An antibody Fv against a DUF115 domain-containing protein

The surface this antibody covers is mostly helical, with aromatic side chains lying among charged and polar ones. It belongs to a DUF115 domain-containing protein from Actinomycetes, and the sequence may be just one domain of that protein.

Target: MEVNDFYWYSRQITDQLAPKISPKYRPIVLASGGAGAWDLAIPILVGALSKEDVVITTAEKDALRELMEFRREPLTYLEQIRTSD

Starting design: VH: DVQLQESGPSLVKPSQTLSLTCSVTGDSVSNGFWSWIRKFPGNRLEYMGYVDEKGLTFYNPSLKSRISITRDTSKNQYYLDLNSVTTEDTATYYCANILRFYWGQGTLVTVSA VL: DIVLTQSPATLSVTPGNSVSLSCRASQSVLNYLHWYQQKSHESPRLLIKFASTLASGIPSRFSGSGSGTDFTLSINSVETEDFGMYFCQQSYRRLVTFGGGTKLEIK

Here is the predicted structure of the unmutated complex.
Amino acid sequence: MEVNDFYWYSRQITDQLAPKISPKYRPIVLASGGAGAWDLAIPILVGALSKEDVVITTAEKDALRELMEFRREPLTYLEQIRTSD
Amino acid sequence: DVQLQESGPSLVKPSQTLSLTCSVTGDSVSNGFWSWIRKFPGNRLEYMGYVDEKGLTFYNPSLKSRISITRDTSKNQYYLDLNSVTTEDTATYYCANILRFYWGQGTLVTVSA
Amino acid sequence: DIVLTQSPATLSVTPGNSVSLSCRASQSVLNYLHWYQQKSHESPRLLIKFASTLASGIPSRFSGSGSGTDFTLSINSVETEDFGMYFCQQSYRRLVTFGGGTKLEIK
């Protein structure tokens, strides 16, 4: 994964998952992404999904893991996210 | 409502540069990934590349020495330049924001002597 | 490059019957696989996004399934307006690729 792949994936997974988090977190995720600061937007999205107990698919969780690992972010909150499949 | 509209010549001679404009309304070309895609006779679709929100480009390697995608944020437009065209470049050209699933209506460009 | 192989190339069906169209990717694309319909002289119309999510305004007789490398578009009880070309498209990599298409035609 190259850095431009990171931006490409980050926009897609954020567009897919941001509607599932509450107005408490959604504006800051979208603003960070809109500013191109995906290195901020993705950890905030993962944290929000975990804290709000949002259920996602295994494919969505795997996509987030790939992004977090590319950035060498801790996976603690990510691994707490429950999957529907 | 987001609309993308292609404009430019419908006929280009071989060896010339094919130049197209995409006019965008309802969204800003400063946001996201703005693409060109073409459909050849016989229904094969080819992704040509994009310009992104930072003004950076990505090009299909099959085209990279011939293609340029640029934007003008003040006009809310982005552009395709394809150099040194041949008859094999005859296609319907679409502008698109592929990640948001927006497509223009397409414009047929014929490359012919 | 991620190659998307669609089969069959042509599918002849009597209206009212159901069909399935296949798209196979040369490597995993997770769920970043989308389905379009394109009729003559029109731009592509999104049917299914992210493998299985029905796009807004698309009739429920369309459905999508699969993940990874094998994907299916299903049309329950084909209507006359459904005839045309169907393409799969992956957005997993920046070099977006399309399948070769399946032509759905009247039997």

All structures and binding effects here come from computation, not measurement. Antibody residues are marked HC (heavy chain) or LC (light chain) and numbered sequentially along each chain; unmarked residues are the target's. Each design modifies the baseline, the best design so far, and only improvements carry forward.

The first design is HC G32D+L99P. HC G32 grazes R11, and HC L99 rests against W8 and Q12. One would expect this variant to bind more weakly than the baseline. The aspartate forms a salt bridge with R11 but sits near the acidic D15, the proline trades Q12 for R11, and HC E53 loses its bridge to R11. Either change could be responsible.

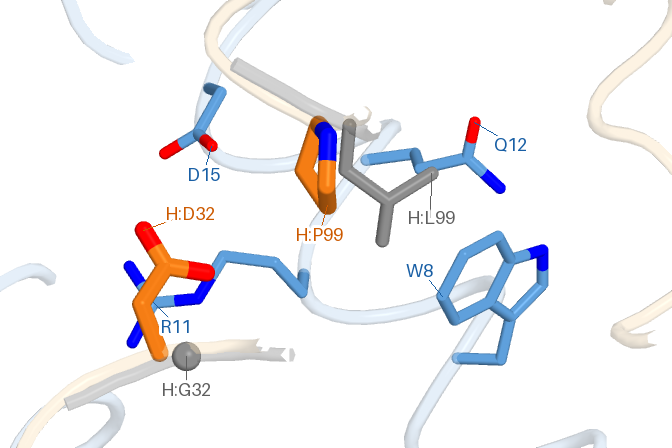
HC L99P and HC G32D near W8, R11, Q12 and D15, with old side chains gray, new ones orange and target residues blue. These views use one predicted model apiece and draw its polar contacts as dashes; the description keeps to bonds found in a majority of the models.

In HC N31S+I98V with LC Y32F+R94K, the original heavy-chain residues make little contact. LC Y32 lies against Q12, while LC R94 pairs with E2 and D5 and touches N4 and W8. With these changes, the binder is predicted to hold the target about as firmly. Lysine keeps both salt bridges and phenylalanine still meets Q12, suggesting that the essential chemistry survives.

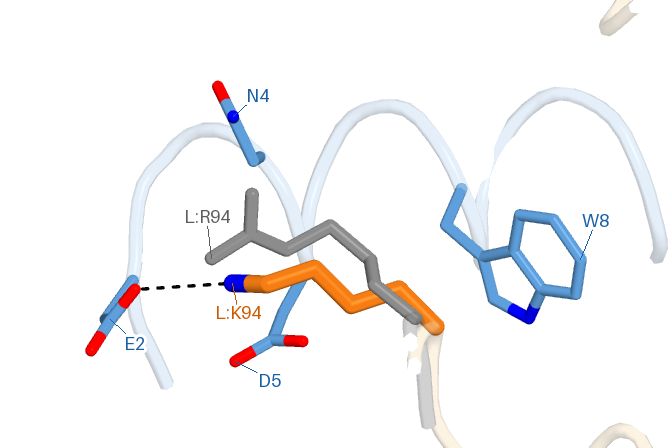
LC R94K with E2, N4, D5 and W8.

Next is HC Y50M with LC L30I+S91V+Y92L. HC Y50 touches W8 and LC L30 touches A63. LC S91 hydrogen-bonds to W8 and Q12, and LC Y92 to Y9 and E66. According to the prediction, this variant binds far worse than the baseline. No reliable bound structure emerges, so contacts cannot explain why.

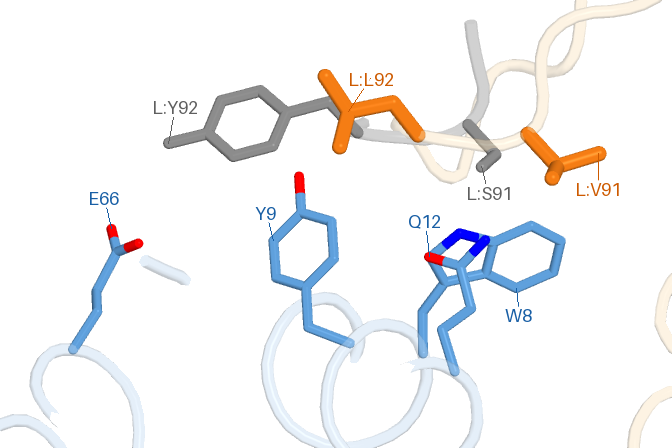
LC S91V+Y92L with W8, Y9, Q12 and E66.

HC E53D comes with LC Y32H+R93Q+R94Q. HC E53 bonds to R11 and W38, LC Y32 meets Q12, LC R93 hydrogen-bonds to Y9, and LC R94 bridges to E2 and D5. One would expect much weaker binding than the baseline's. The antibody's placement is uncertain, though removing positive charge beside two acids is a plausible cost.

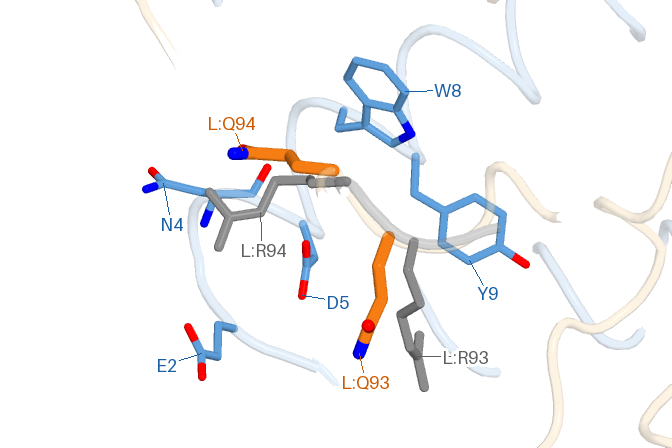
LC R93Q+R94Q with E2, D5, W8 and Y9.

LC S91F+Y92I replaces two neighbors whose backbones bond to W8, Q12 and Y9; the serine's hydroxyl also bonds to Q12. With this pair, the binder is predicted to hold far less firmly. There is no dependable structure, but phenylalanine lacks that hydroxyl and may crowd a loop lying close to the helix.

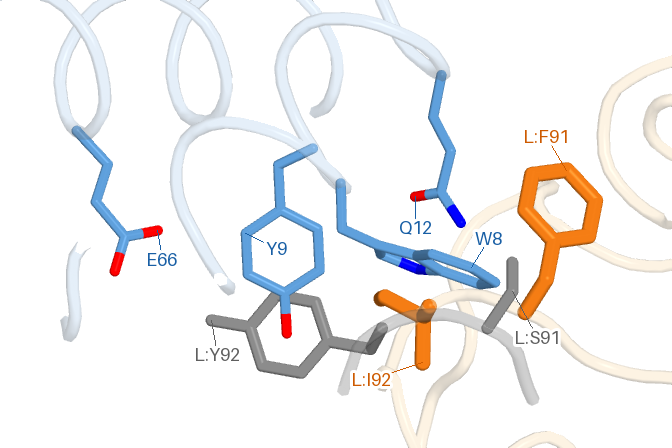
LC S91F+Y92I with W8, Y9, Q12 and E66.

HC Y50R with LC R94K changes two residues that lie against W8. According to the prediction, binding is far worse than the baseline's. HC R50 only brushes N4 and W8, and LC K94 bridges to D5 but not E2. Since this lysine was tolerated in another combination, suspicion falls on replacing the aromatic ring with a charged, flexible side chain.

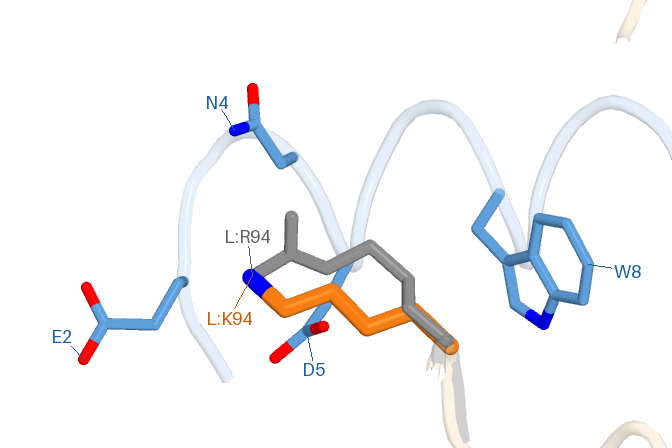
LC R94K beside E2, N4, D5 and W8.

HC Y50I+R100V replaces the same tyrosine on W8 and an arginine that pairs with D15 near the positive R11. One would expect this variant to bind more weakly than the baseline. Isoleucine still meets W8, while valine hardly reaches D15. The missing ring, the missing salt bridge or both may matter.

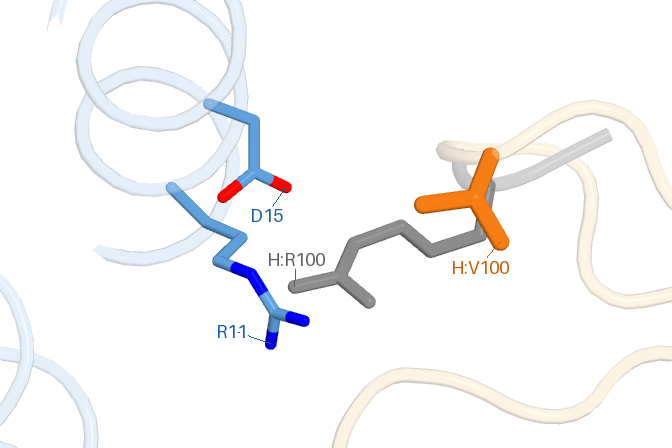
HC R100V with R11 and D15.

In HC E53D+L56K with LC Y92W+R94D, HC E53 starts out bonded to R11 and W38, HC L56 grazes N4, LC Y92 meets Y9 and E66, and LC R94 pairs with E2 and D5. With these changes, the modelled hold is far weaker. No trustworthy placement results, but an aspartate facing two acids would probably be repelled.

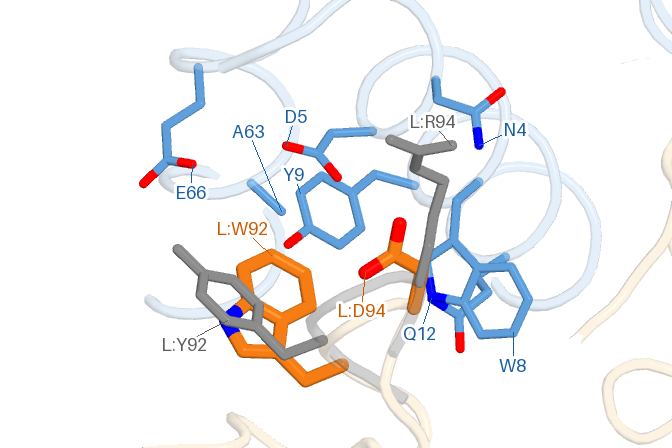
LC Y92W+R94D with D5, W8, Y9 and E66.

Now take HC G32D+E53D+T57I with LC L30R. HC G32 grazes R11, HC E53 bonds to R11 and W38, HC T57 has no stable contact, and LC L30 touches A63. According to the prediction, this variant binds better, and it becomes the baseline. HC D32 takes over the R11 salt bridge as the shorter HC D53 lets go, and LC R30 gains a bridge to E66. These charge pairs plausibly help, although neither is tested alone.

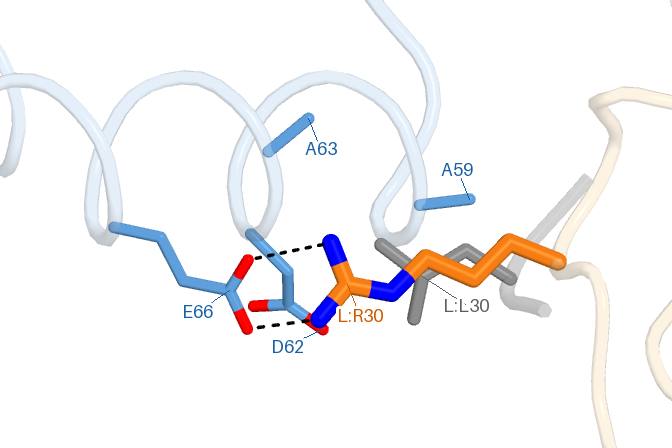
LC L30R with A59, D62, A63 and E66.

HC N31S with LC Y92F changes an asparagine that now skims G34 and a tyrosine whose backbone bonds to Y9. One would expect tighter binding, and this design becomes the baseline. Both contacts persist, as a backbone bond needs no tyrosine hydroxyl, and R11 now lies against HC R100 instead of HC F33. The contacts do not clearly explain the gain.

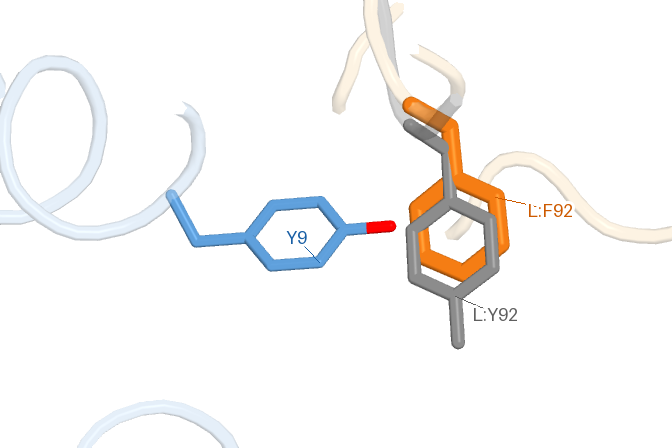
LC Y92F with Y9.

In HC S30T+L99P, the serine has no lasting contact, while the leucine lies across W8, R11 and Q12. With these changes, the binder is predicted to hold far less firmly. Threonine adds no contact, proline loses Q12, and HC R100 loses its bridge to D15. Proline restricts the backbone, so it may be displacing its neighbor.

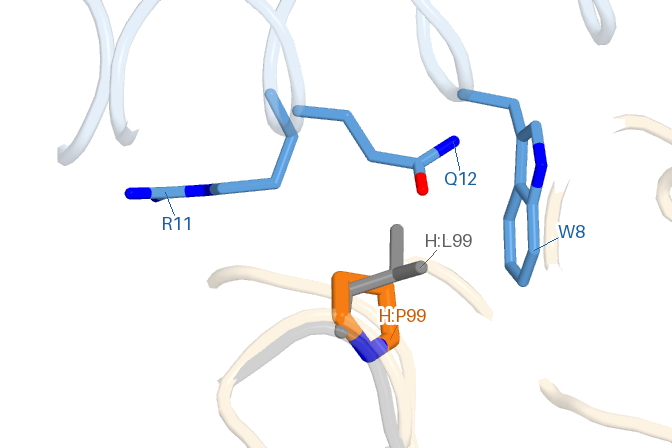
HC L99P with W8, R11 and Q12.

HC S31R joins LC Y32R+S91R+R94N. HC S31 skims G34, LC Y32 and LC S91 both meet Q12, and LC R94 pairs with E2 and D5. According to the prediction, this variant binds far worse than the baseline. Without a credible complex, crowding near Q12 and lost charge pairing remain guesses.

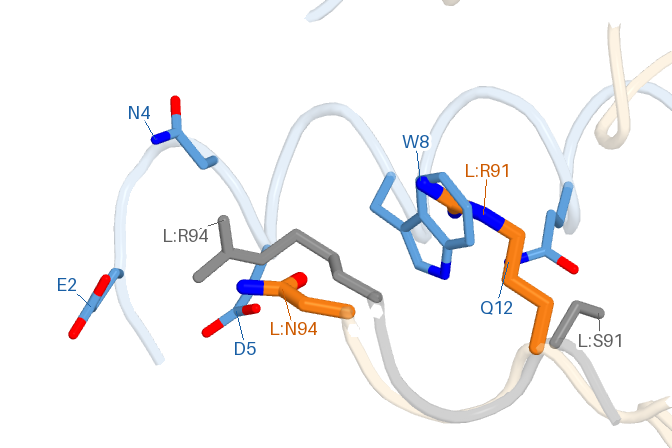
LC S91R+R94N laid onto the earlier design's pose, with E2, D5, W8 and Q12.

HC S31H comes with LC H34A+F92W+R94A. HC S31 and LC H34 lightly touch G34 and Q12 respectively, LC F92 bonds to Y9 through its backbone, and LC R94 holds E2 and D5. One would expect much weaker binding than the baseline's. LC W92 rests on Y9 without that bond, and LC A94 makes neither salt bridge and scarcely reaches W8. Losing the arginine likely contributes, though hydrogen bonds to G36 and Q16 also disappear.

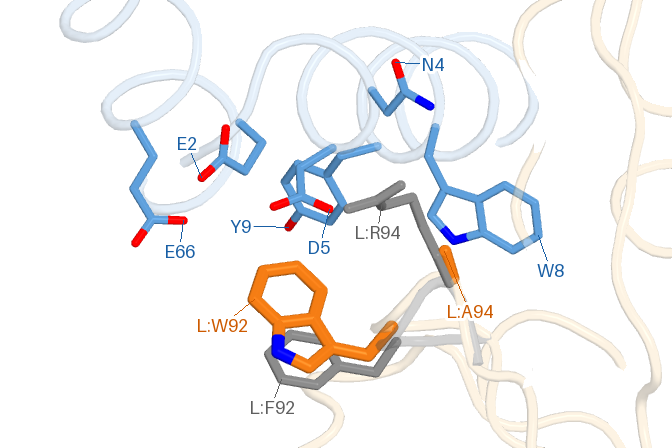
LC F92W+R94A with E2, D5, W8 and Y9.

HC K54G+L99P replaces a lysine that touches Y7 and bonds to the G36 backbone, and the leucine on W8, R11 and Q12. With this pair, the computed hold is less firm. Glycine has no side chain to keep the lysine's contacts, and proline again loses Q12, so both may contribute.

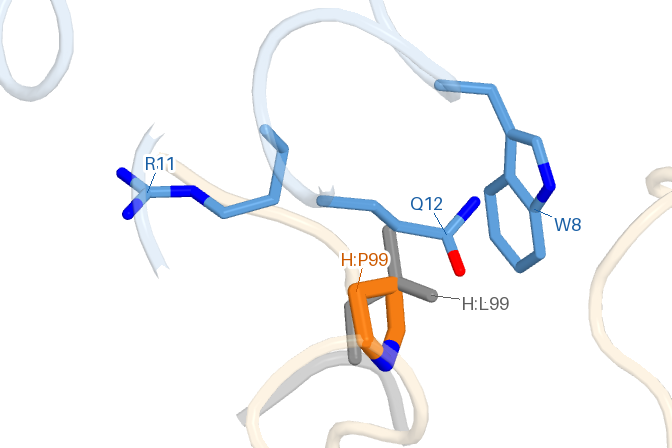
HC L99P beside W8, R11 and Q12.

In HC F33S+I98V with LC R30K+Y32H, HC F33 starts against Y7 and W8, HC I98 grazes W8, LC R30 pairs with E66, and LC Y32 meets Q12. According to the prediction, binding is far worse than the baseline's. The complex is too uncertain to read, but removing a ring from two aromatic partners is one plausible cause.

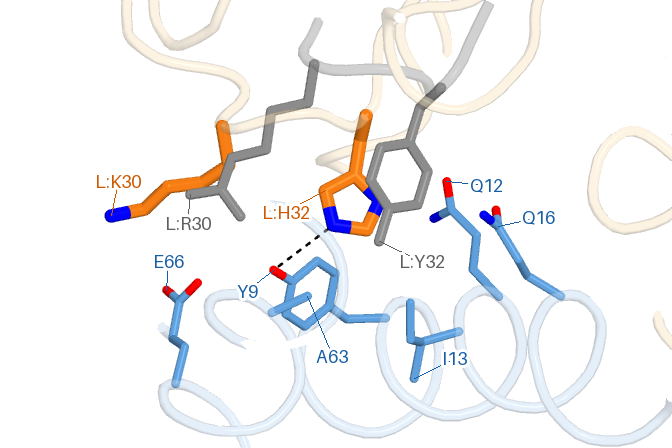
LC R30K+Y32H with Y9, Q12, A63 and E66.

HC D32N with LC Y32T changes the aspartate paired with R11 and the tyrosine against Q12. One would expect this variant to bind more weakly than the baseline. The neutral asparagine only brushes R11, threonine meets Y9 instead of Q12, and HC K54 loses Y7 and G36. The lost charge may matter, but it is not isolated here.

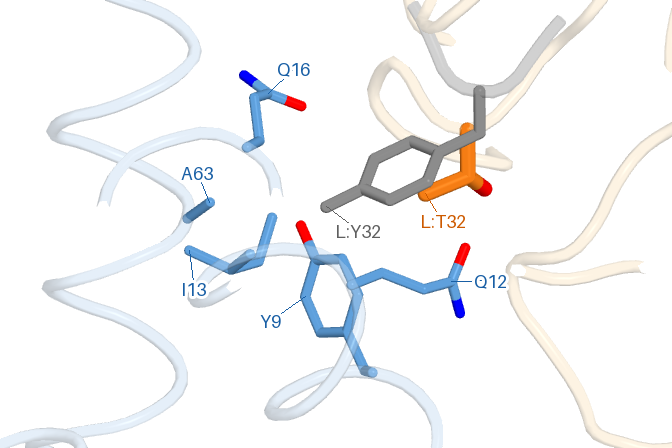
LC Y32T with Y9, Q12, I13 and Q16.

HC L99P+R100P replaces the leucine on W8, R11 and Q12 and the arginine that pairs with D15 while pressing against R11. With both prolines, the binder is predicted to hold about as firmly, so the baseline stays. The pair makes almost no contact, but HC S31, HC F33 and HC D53 gain contacts with G34, R11 and W38 respectively. These gains, and relief of repulsion between the arginines, may offset the losses.

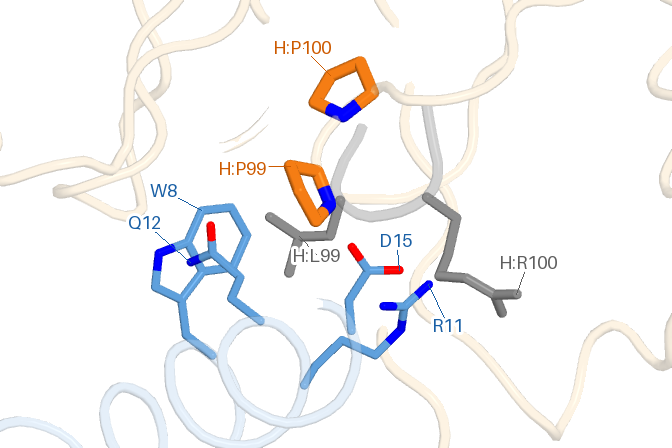
HC L99P+R100P with W8, R11, Q12 and D15.

HC D52A+R100P changes an aspartate that grazes Y7 and the same arginine beside R11 and D15. According to the prediction, this variant binds better and becomes the baseline. Neither new residue keeps contact with the target, but HC D32 and HC F33 settle against R11, and HC S31 bonds to the G34 backbone. The benefit seems indirect, perhaps from clearing a like charge away from R11, and cannot be assigned to one change.

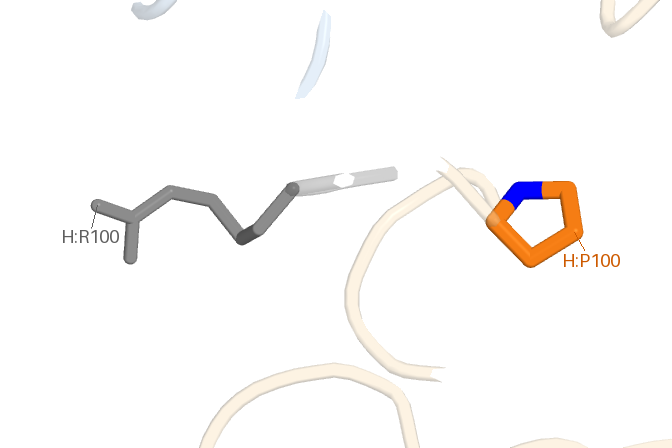
HC R100P with the old binder laid onto the new pose and no target residue near enough to draw.

That design is the best overall, with a confidently modelled interface and far better predicted binding than the start. It carries HC N31S+G32D+D52A+E53D+T57I+R100P and LC L30R+Y92F.

Final design: VH: DVQLQESGPSLVKPSQTLSLTCSVTGDSVSSDFWSWIRKFPGNRLEYMGYVADKGLIFYNPSLKSRISITRDTSKNQYYLDLNSVTTEDTATYYCANILPFYWGQGTLVTVSA VL: DIVLTQSPATLSVTPGNSVSLSCRASQSVRNYLHWYQQKSHESPRLLIKFASTLASGIPSRFSGSGSGTDFTLSINSVETEDFGMYFCQQSFRRLVTFGGGTKLEIK

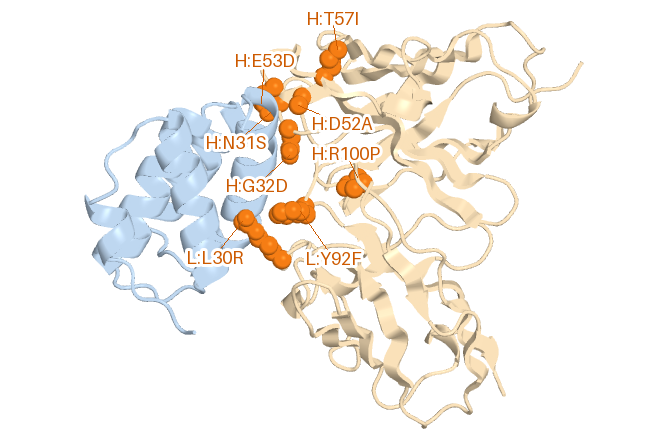
The whole final complex, with the target pale blue, the binder pale orange and side chains that differ from the start as orange spheres.

The predictions favor a binder that surrounds W8 with aromatic rings at HC 33 and HC 50 and aliphatic side chains at HC 99 and LC 96. Along Y9 and Q12, they favor a small hydrogen-bonding serine at LC 91, tyrosine or phenylalanine at LC 32, and phenylalanine at LC 92. Around this core, they favor complementary charges: a long positive side chain at LC 94 for E2 and D5, aspartate at HC 32 for R11, and arginine at LC 30 for E66. Arginine at HC 100 appears dispensable, and LC K49 pairs with D15 in the final complex.

Because changes always come in groups, advice on single positions is inference. Still, predicted binding falls in every design that enlarges LC S91, removes the positive charge at LC 94 or replaces HC Y50. Proline at HC 99 is also best avoided, since it breaks even only alongside HC R100P.